The binder covers a mostly helical patch on a stress-response A/B barrel domain-containing protein from Betaproteobacteria, together with an adjoining loop and a short stretch of strand. It is an antibody Fv.

Target sequence: MFVHLVLIRLKTGITRADPRVPAWEAKFAALKHECAGIVRFECGWNVTDRPIAYDFGIDMAFATHADLVAYGPHPAHQEVVALLREIAEWVICDYEAPDA

Starting design: VH: DVQLQESGPSLVKPSQTLSLTCSVTGDSITRRPWSWIRKFPGNRLEYMGYVAFDGDTGYNPSLKSRISITRDTSKNQYYLDLNSVTTEDTATYYCANGALSYWGQGTLVTVSA VL: DIVLTQSPATLSVTPGNSVSLSCRASQSNLGSVHWYQQKSHESPRLLIKFNNILESGIPSRFSGSGSGTDFTLSINSVETEDFGMYFCQQRIAFGATFGGGTKLEIK

Computed backbone of the complex, before any changes:
Amino acid sequence: MFVHLVLIRLKTGITRADPRVPAWEAKFAALKHECAGIVRFECGWNVTDRPIAYDFGIDMAFATHADLVAYGPHPAHQEVVALLREIAEWVICDYEAPDA
Amino acid sequence: DVQLQESGPSLVKPSQTLSLTCSVTGDSITRRPWSWIRKFPGNRLEYMGYVAFDGDTGYNPSLKSRISITRDTSKNQYYLDLNSVTTEDTATYYCANGALSYWGQGTLVTVSA
Amino acid sequence: DIVLTQSPATLSVTPGNSVSLSCRASQSNLGSVHWYQQKSHESPRLLIKFNNILESGIPSRFSGSGSGTDFTLSINSVETEDFGMYFCQQRIAFGATFGGGTKLEIK
Repeated sequence: MFVHLVLIRLKTGITRADPRVPAWEAKFAALKHECAGIVRFECGWNVTDRPIAYDFGIDMAFATHADLVAYGPHPAHQEVVALLREIAEWVICDYEAPDA
Repeated sequence: DVQLQESGPSLVKPSQTLSLTCSVTGDSITRRPWSWIRKFPGNRLEYMGYVAFDGDTGYNPSLKSRISITRDTSKNQYYLDLNSVTTEDTATYYCANGALSYWGQGTLVTVSA
Repeated sequence: DIVLTQSPATLSVTPGNSVSLSCRASQSNLGSVHWYQQKSHESPRLLIKFNNILESGIPSRFSGSGSGTDFTLSINSVETEDFGMYFCQQRIAFGATFGGGTKLEIK
């Protein structure tokens, strides 16, 4: 399977009280019922008080490499990215893992 | 070719549970999410809910206390249970994939004493 | 709650003429609109996805536009097979919501 890890940090001055944050969360959650090939869909807000901690984590996985590649340009994903770009920065690690 | 087919009773009495089956061919039900939609007399469509690849569900809040969507991956089927029905639940029921690009033919369910 | 309001409720048109069907969302959720056709005794058929992406096998006389809260389905040169119901739809937290529909009928 192909893992897509994303670590998200809100931009300076933006908190979870900003209405764009819950709007982004709702659009991201909707990807679970828009996209094919998903075999893991986990995420959550940081619960620690460490200076190196990011604010939100995404742990997605896809059945095939083609599913992962198709996710990038998927129109629903592009809407999520457009909103995220206004409120946050993020880093990605995409890697192959043994199937479950 | 993905094909969906609804099956179940066409007549249900008030206060009973409406139970429908969607049989899917041409794709595994674990590959994508699957939905139930209904059309009332008067041409109003209502999205009822979905089941995801992992069995997780999302339900229309208007139905949340009465609706259950489940699946059997070995039969490649998923199911709708709607509890405590009234005559207002009379509708044509459709199964569809999550993207709503493949639809079953629909089955009319009448709720009547 | 997102409510989709479609107008007009009924639209009468002579084949060969062009029409536009309106879908208005009660608030913006930054979401796209999808358009469906339903003819008598048939299941809904996806026409346009994500505002303006034509579904495979749908004639090019269908097109979609709009953003925010105002969305439009356009049919250039209506054909007799186009008469029926048209629904807009938007994704929401529990899945989807549909507009009330526009009936396209022969004038």

The prefixes H: and L: mark the binder's heavy and light chains, each numbered sequentially, and residues without a prefix belong to the target. All structures and substitution effects here are inferred from computed models rather than measured.

Step 1 makes L:S32R+L:I92N. L:S32, in CDR-L1, hydrogen-bonds to E79, while L:I92, in CDR-L3, grazes H33. The pair is strongly disfavored by the calculation, and no reliable complex emerges. Arginine complements glutamate in charge, but may be too long for a space that suits serine.

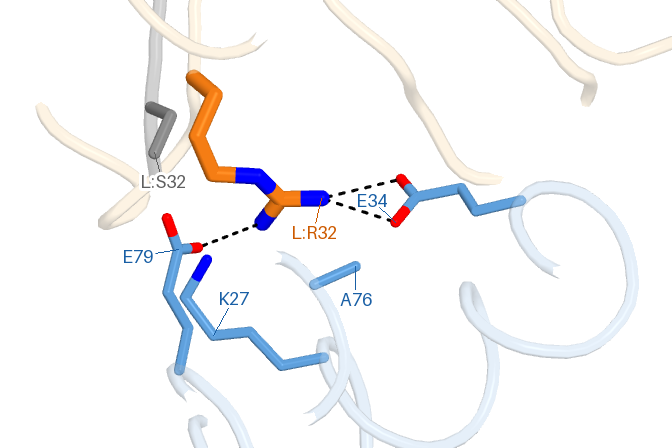
L:S32R near K27, E34, A76 and E79, with the old side chain gray, the new one orange and target residues blue. Here and below, any dashes link polar atoms that lie close in one sampled model; the description keeps to bonds found in a majority of the models.

Step 2 tries H:D56W+L:F50A. H:D56, in CDR-H2, forms a salt bridge with K32, and L:F50, in CDR-L2, rests against P75 and A76. The modelled interaction gets much weaker, leaving the binder's placement uncertain. Losing both a charge pair and an aromatic packing surface is a plausible cause.

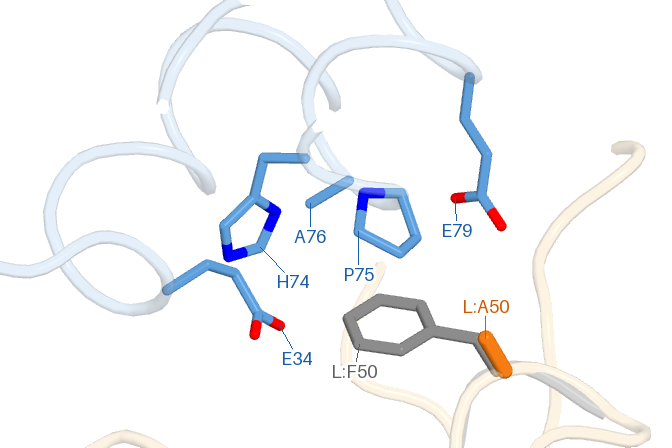
L:F50A, laid onto the earlier pose, near E34, P75, A76 and E79.

Step 3 combines H:P33Y+H:A52D+L:S32Y. The original residues contact H33, K32 and E79, respectively. The combination is predicted to diminish binding sharply, and yields no dependable structure. Two tyrosines in place of compact residues may crowd the interface.

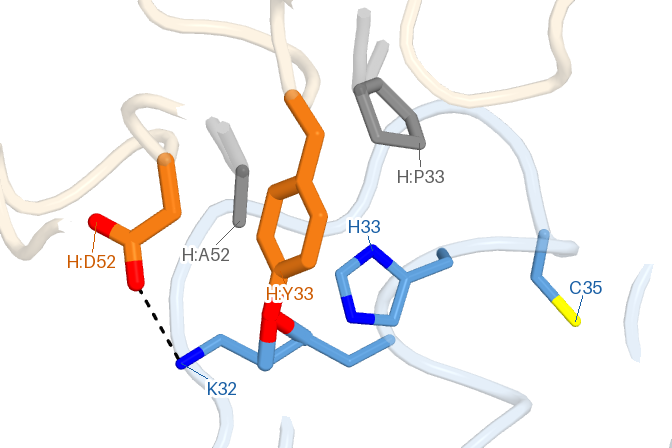
H:P33Y+H:A52D beside K32, H33 and C35.

Step 4 introduces H:P33A+H:D56E+L:L30M. H:P33, in CDR-H1, lies against H33, and H:D56 pairs with K32. L:L30 touches L83 and makes a backbone hydrogen bond to K27. The modelled interaction gets much stronger, and this becomes the best design so far. Alanine and glutamate keep their predecessors' partners, while methionine finds no consistent contact. In CDR-H3, H:A99 gains a backbone-to-backbone hydrogen bond with H33. Removing the proline ring or lengthening the acid may let the heavy chain settle more comfortably, though the contributions cannot be separated.

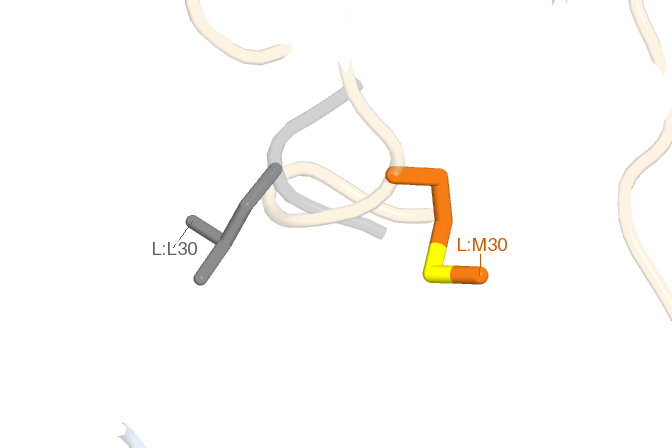
L:L30M, with the old binder laid onto the new pose and no target residue close enough to draw.

Step 5 adds H:T30I+L:S32A to that design. H:T30 lightly contacts I38, and L:S32 holds its hydrogen bond to E79. The result is predicted to be deleterious. Isoleucine makes no more of I38 than threonine does, and alanine merely brushes E79. The missing serine hydroxyl is the likeliest explanation.

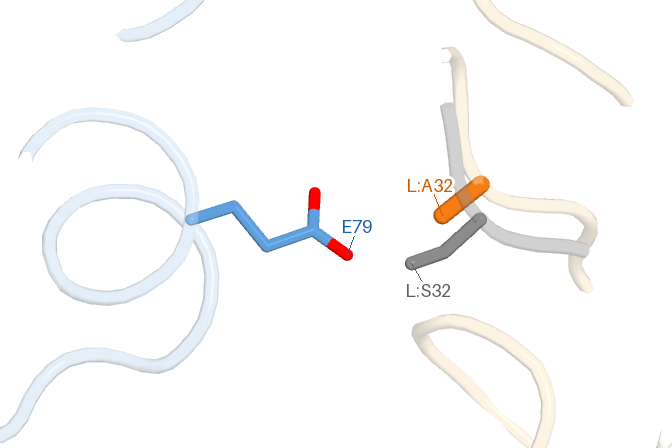
L:S32A beside E79.

Step 6 tests H:G98H+H:A99H+L:R91N. H:G98 skims H33, H:A99 bonds to its backbone, and L:R91, in CDR-L3, forms a salt bridge with E34. The calculation strongly disfavors this set and cannot place the binder with confidence. Asparagine cannot supply the positive charge, and the histidines may obstruct the close approach of CDR-H3.

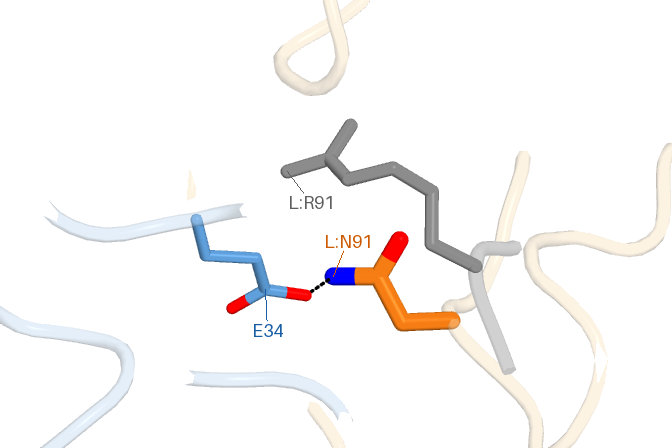
L:R91N beside E34.

Step 7 makes L:G95T+L:A96V, at CDR-L3 positions with no persistent target contact. The pair is predicted to boost binding and is carried forward. Neither new residue engages the target consistently, but nearby L:A93 now meets A26, and L:F94 lies against A29 and H33. Beta-branched residues restrict the backbone, so they may hold the loop in a shape that presents its neighbors to the helix.

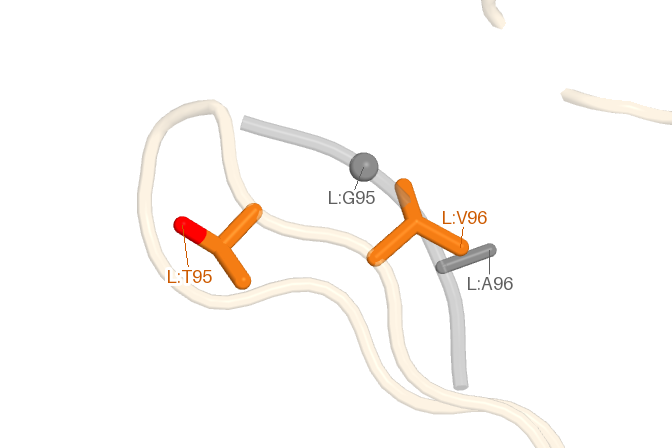
L:G95T+L:A96V, with no target residue close enough to draw.

Step 8 tries H:A33G+L:S32F+L:I92L. H:A33 sits against H33, L:S32 bonds to E79, and L:I92 now grazes A26. Predicted binding falls steeply, with no trustworthy arrangement of the complex. Phenylalanine puts a nonpolar ring where a hydroxyl meets a carboxylate, and glycine may loosen CDR-H1.

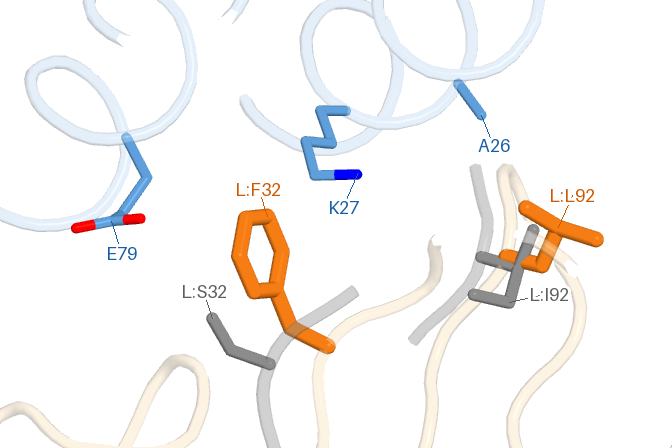
L:S32F+L:I92L near A26, K27 and E79.

Step 9 brings in H:T57I+L:G31A+L:F94D. H:T57 has no regular target partner, L:G31 brushes K27, and L:F94 covers A29 and H33. The set is favored by the calculation and becomes the best design so far. L:D94 forms a salt bridge with K32 and a hydrogen bond to H33, and L:R91 also gains a hydrogen bond to H33. The other two substitutions leave their own contacts unchanged. Meanwhile H:A33 loses its packing against H33, and H:A52 and H:F53 lose theirs against K32. Polar partners may suit this lysine and histidine better than nonpolar cover does.

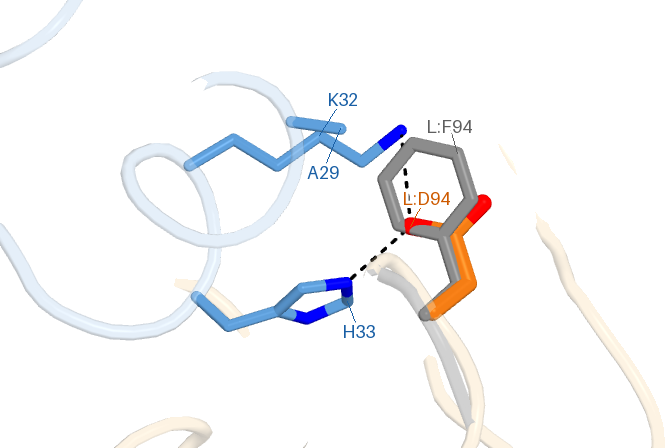
L:F94D beside A29, K32 and H33.

Step 10 tests H:R32Y+L:R91S. H:R32 leans on A36, while L:R91 lies along A30 and H33, hydrogen-bonds to H33 and pairs with E34. The modelled interaction weakens greatly. Tyrosine keeps the A36 contact, but serine no longer engages the target. L:D94 also loses its bonds to K32 and H33, and L:M30 loses a contact it has acquired with R20. Renewed heavy-chain contacts with K32 do not compensate, suggesting that L:R91 supports a wider polar network.

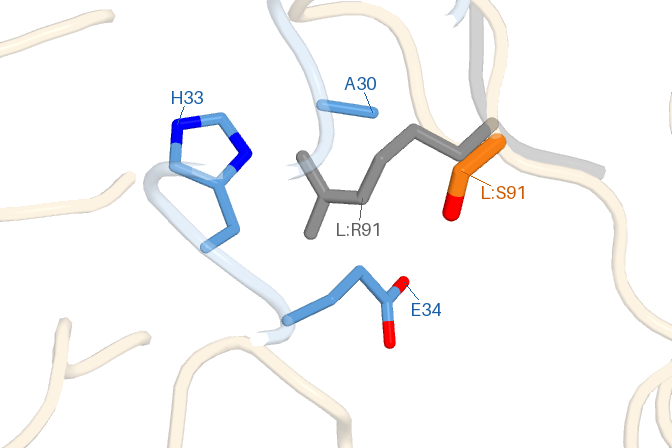
L:R91S beside A30, H33 and E34.

Step 11 makes H:G98F+L:F50I. The glycine is just within reach of H33, and L:F50 spans P75, A76 and E79. The pair is predicted to be highly deleterious. H:F98 presses against H33 and E34, but H:A99 loses its backbone bond to H33 and its contact with E34, and H:F53 leaves F41. L:I50 no longer covers A76. Despite some added contacts around K32 and H33, the new ring probably displaces CDR-H3 from a better position.

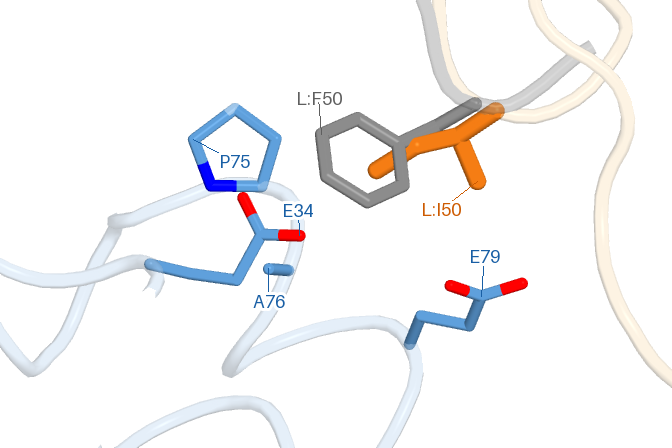
L:F50I near E34, P75, A76 and E79.

Step 12 combines H:Y50Q+L:M30L. H:Y50, in CDR-H2, rests against H33. L:M30 by now touches P19, R20, A23 and L83, with a backbone hydrogen bond to K27. The calculation disfavors the change. Glutamine still meets H33, but leucine gives up P19 and R20. The bond from L:R91 to H33 and the salt bridge from L:D94 to K32 disappear as heavy-chain packing returns there. Methionine's reach may matter, as may the tyrosine's support of the polar network.

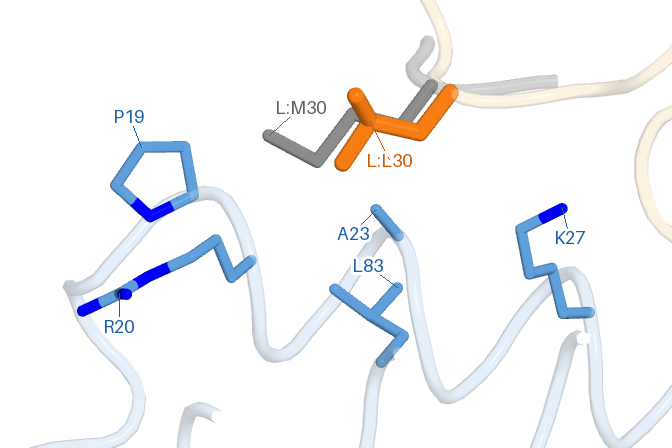
L:M30L near P19, R20, A23, K27 and L83.

Step 13 tries H:A33E+L:S32N+L:F50K. H:A33 only skirts K32 and H33, L:S32 bonds to E79, and L:F50 covers P75, A76 and E79. The modelled interaction is far weaker, and the binding geometry is unresolved. The new charges look complementary to K32 and E79, but may be costly to bury, and lysine lacks the flat face of phenylalanine.

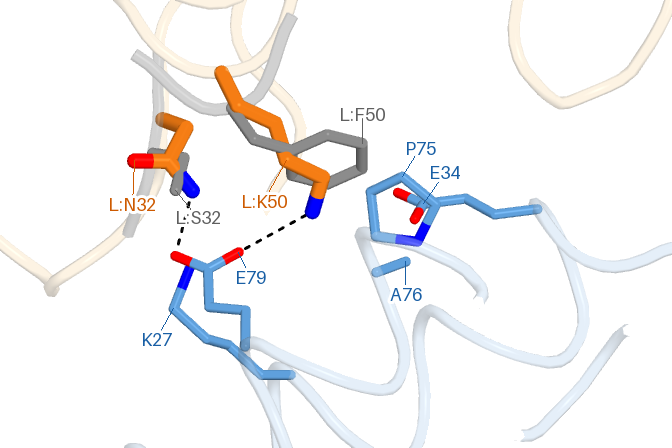
L:F50K+L:S32N near K27, E34, P75, A76 and E79.

Step 14 makes H:A33H+L:D94S. The alanine lies at the edge of K32 and H33, and the aspartate bonds to both. This is predicted to diminish binding. The new histidine contacts both target residues and hydrogen-bonds to the K32 backbone. Serine retains the hydrogen bond to H33 but cannot form the salt bridge, which suggests that the charge is worth more than the added contacts.

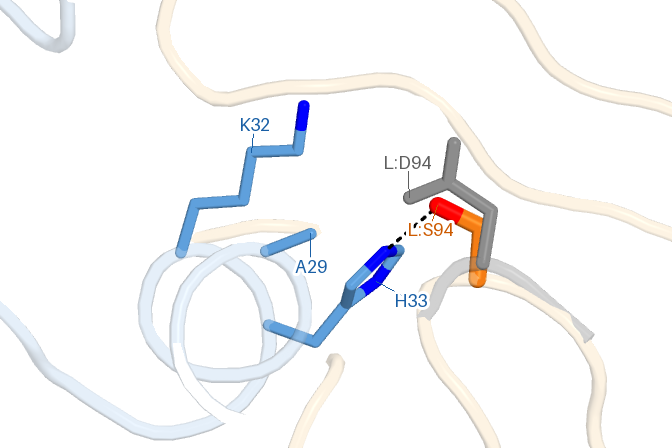
L:D94S beside A29, K32 and H33.

Step 15 introduces H:R31G+H:F53Y+L:F50L. H:R31 has a backbone hydrogen bond with G37 and a salt bridge with D67. H:F53 lies along I38, V39, R40 and F41, and L:F50 covers P75, A76 and E79. The set is heavily disfavored by the calculation. Tyrosine preserves the packing and adds a hydrogen bond to the F41 backbone. However, glycine keeps only the G37 bond, and leucine only the P75 contact. These losses probably mask any benefit from the hydroxyl.

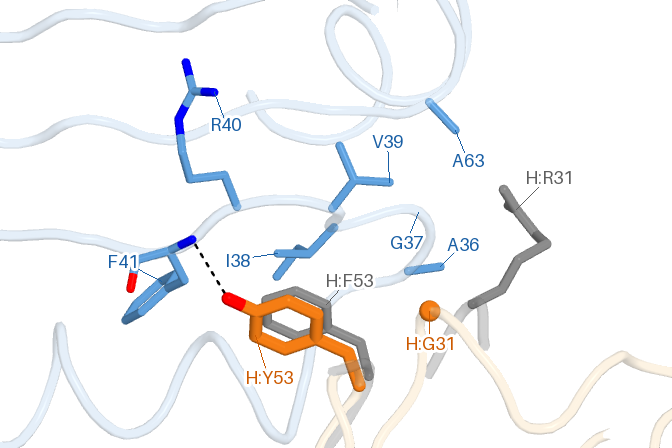
H:F53Y+H:R31G near the target segment from A36 to F41.

Step 16 tests L:N29Q+L:S32R+L:R91H. L:N29 brushes A23, L:S32 bonds to E79, and L:R91 engages A30, H33 and E34. A large drop in binding is predicted, and the model settles on no credible complex. Histidine is shorter than arginine and usually uncharged, so it is probably a poor partner for E34, while L:R32 may again be too bulky.

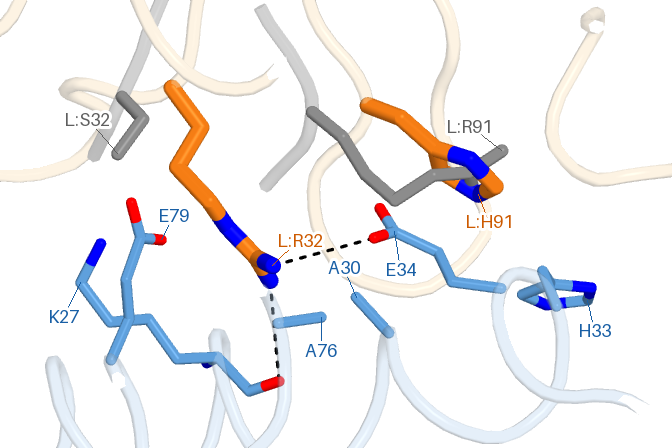
L:S32R+L:R91H near K27, A30, H33, E34, A76 and E79.

Step 17 combines H:R32W+H:Y50T+L:A93F, whose original residues contact A36, H33 and A26, respectively. The modelled interaction gets much weaker. Each replacement keeps its partner, and L:F93 also reaches A29. Yet L:D94 loses its bonds to K32 and H33, while heavy-chain packing against them returns. A ring next to the aspartate may shift CDR-L3, or the smaller H:T50 may let the target side chains rearrange.

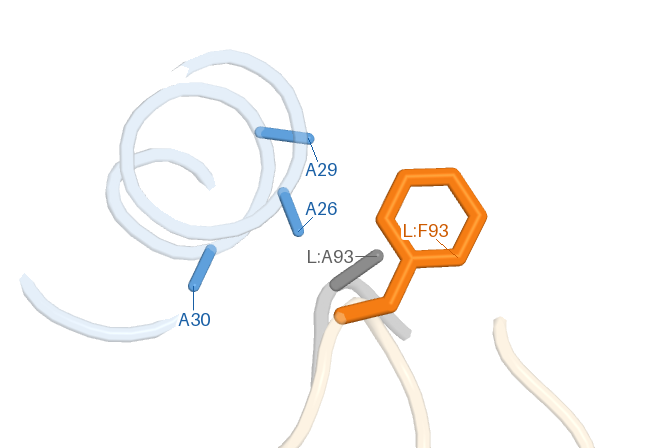
L:A93F beside A26, A29 and A30.

Step 18 makes H:Y50R+L:R91L. Both original residues contact H33, and L:R91 also meets A30 and pairs with E34. The pair is predicted to be severely deleterious, with no well-defined complex. Leucine offers E34 no charge partner, and arginine on the heavy chain may be repelled by nearby K32.

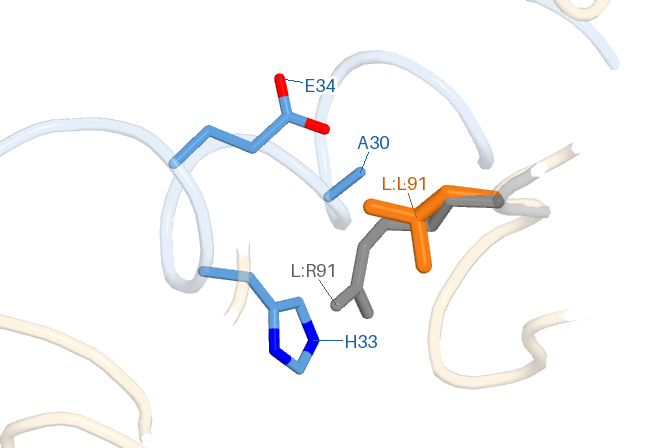
L:R91L beside A30, H33 and E34.

The best design overall is that of step 9, which is predicted to bind far better than the starting design and has a confidently modelled interface. It carries H:P33A+H:D56E+H:T57I and L:L30M+L:G31A+L:F94D+L:G95T+L:A96V.

Final design: VH: DVQLQESGPSLVKPSQTLSLTCSVTGDSITRRAWSWIRKFPGNRLEYMGYVAFDGEIGYNPSLKSRISITRDTSKNQYYLDLNSVTTEDTATYYCANGALSYWGQGTLVTVSA VL: DIVLTQSPATLSVTPGNSVSLSCRASQSNMASVHWYQQKSHESPRLLIKFNNILESGIPSRFSGSGSGTDFTLSINSVETEDFGMYFCQQRIADTVTFGGGTKLEIK

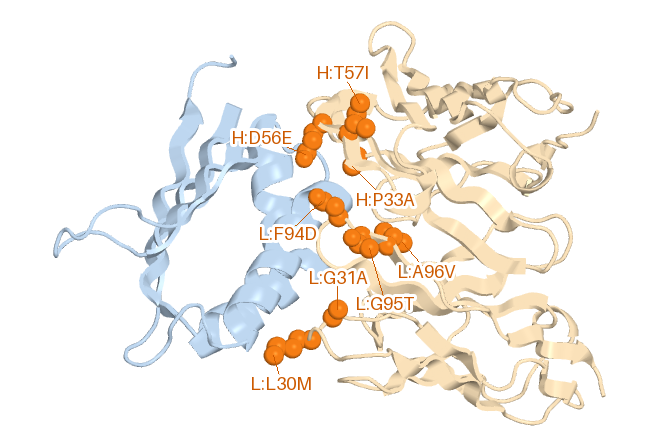
The whole final complex, with the target pale blue, the binder pale orange and side chains that differ from the start as orange spheres.

The predictions favor a binder that surrounds target residues K32, H33 and E34 with well-placed polar groups. Acids at H:56 and L:94 pair with K32, arginine at L:91 engages H33 and E34, and tyrosine at H:50 rests against H33. Small residues at H:33, H:98 and H:99 appear to allow a close backbone approach. Around this center, the favored design uses serine at L:32 for E79, phenylalanine at L:50 for P75 and A76, an aromatic ring at H:53 for I38 to F41, and arginine at H:31 for D67. Methionine at L:30 reaches toward P19 and R20, and beta-branched residues at L:95 and L:96 may shape CDR-L3.

Because every step changes several residues, these individual preferences remain inferences. Every variant that replaces L:S32, L:F50, L:R91 or H:Y50 is disfavored by the calculation. The predictions also argue against crowding H33 with large side chains, and against trading a salt bridge for extra packing.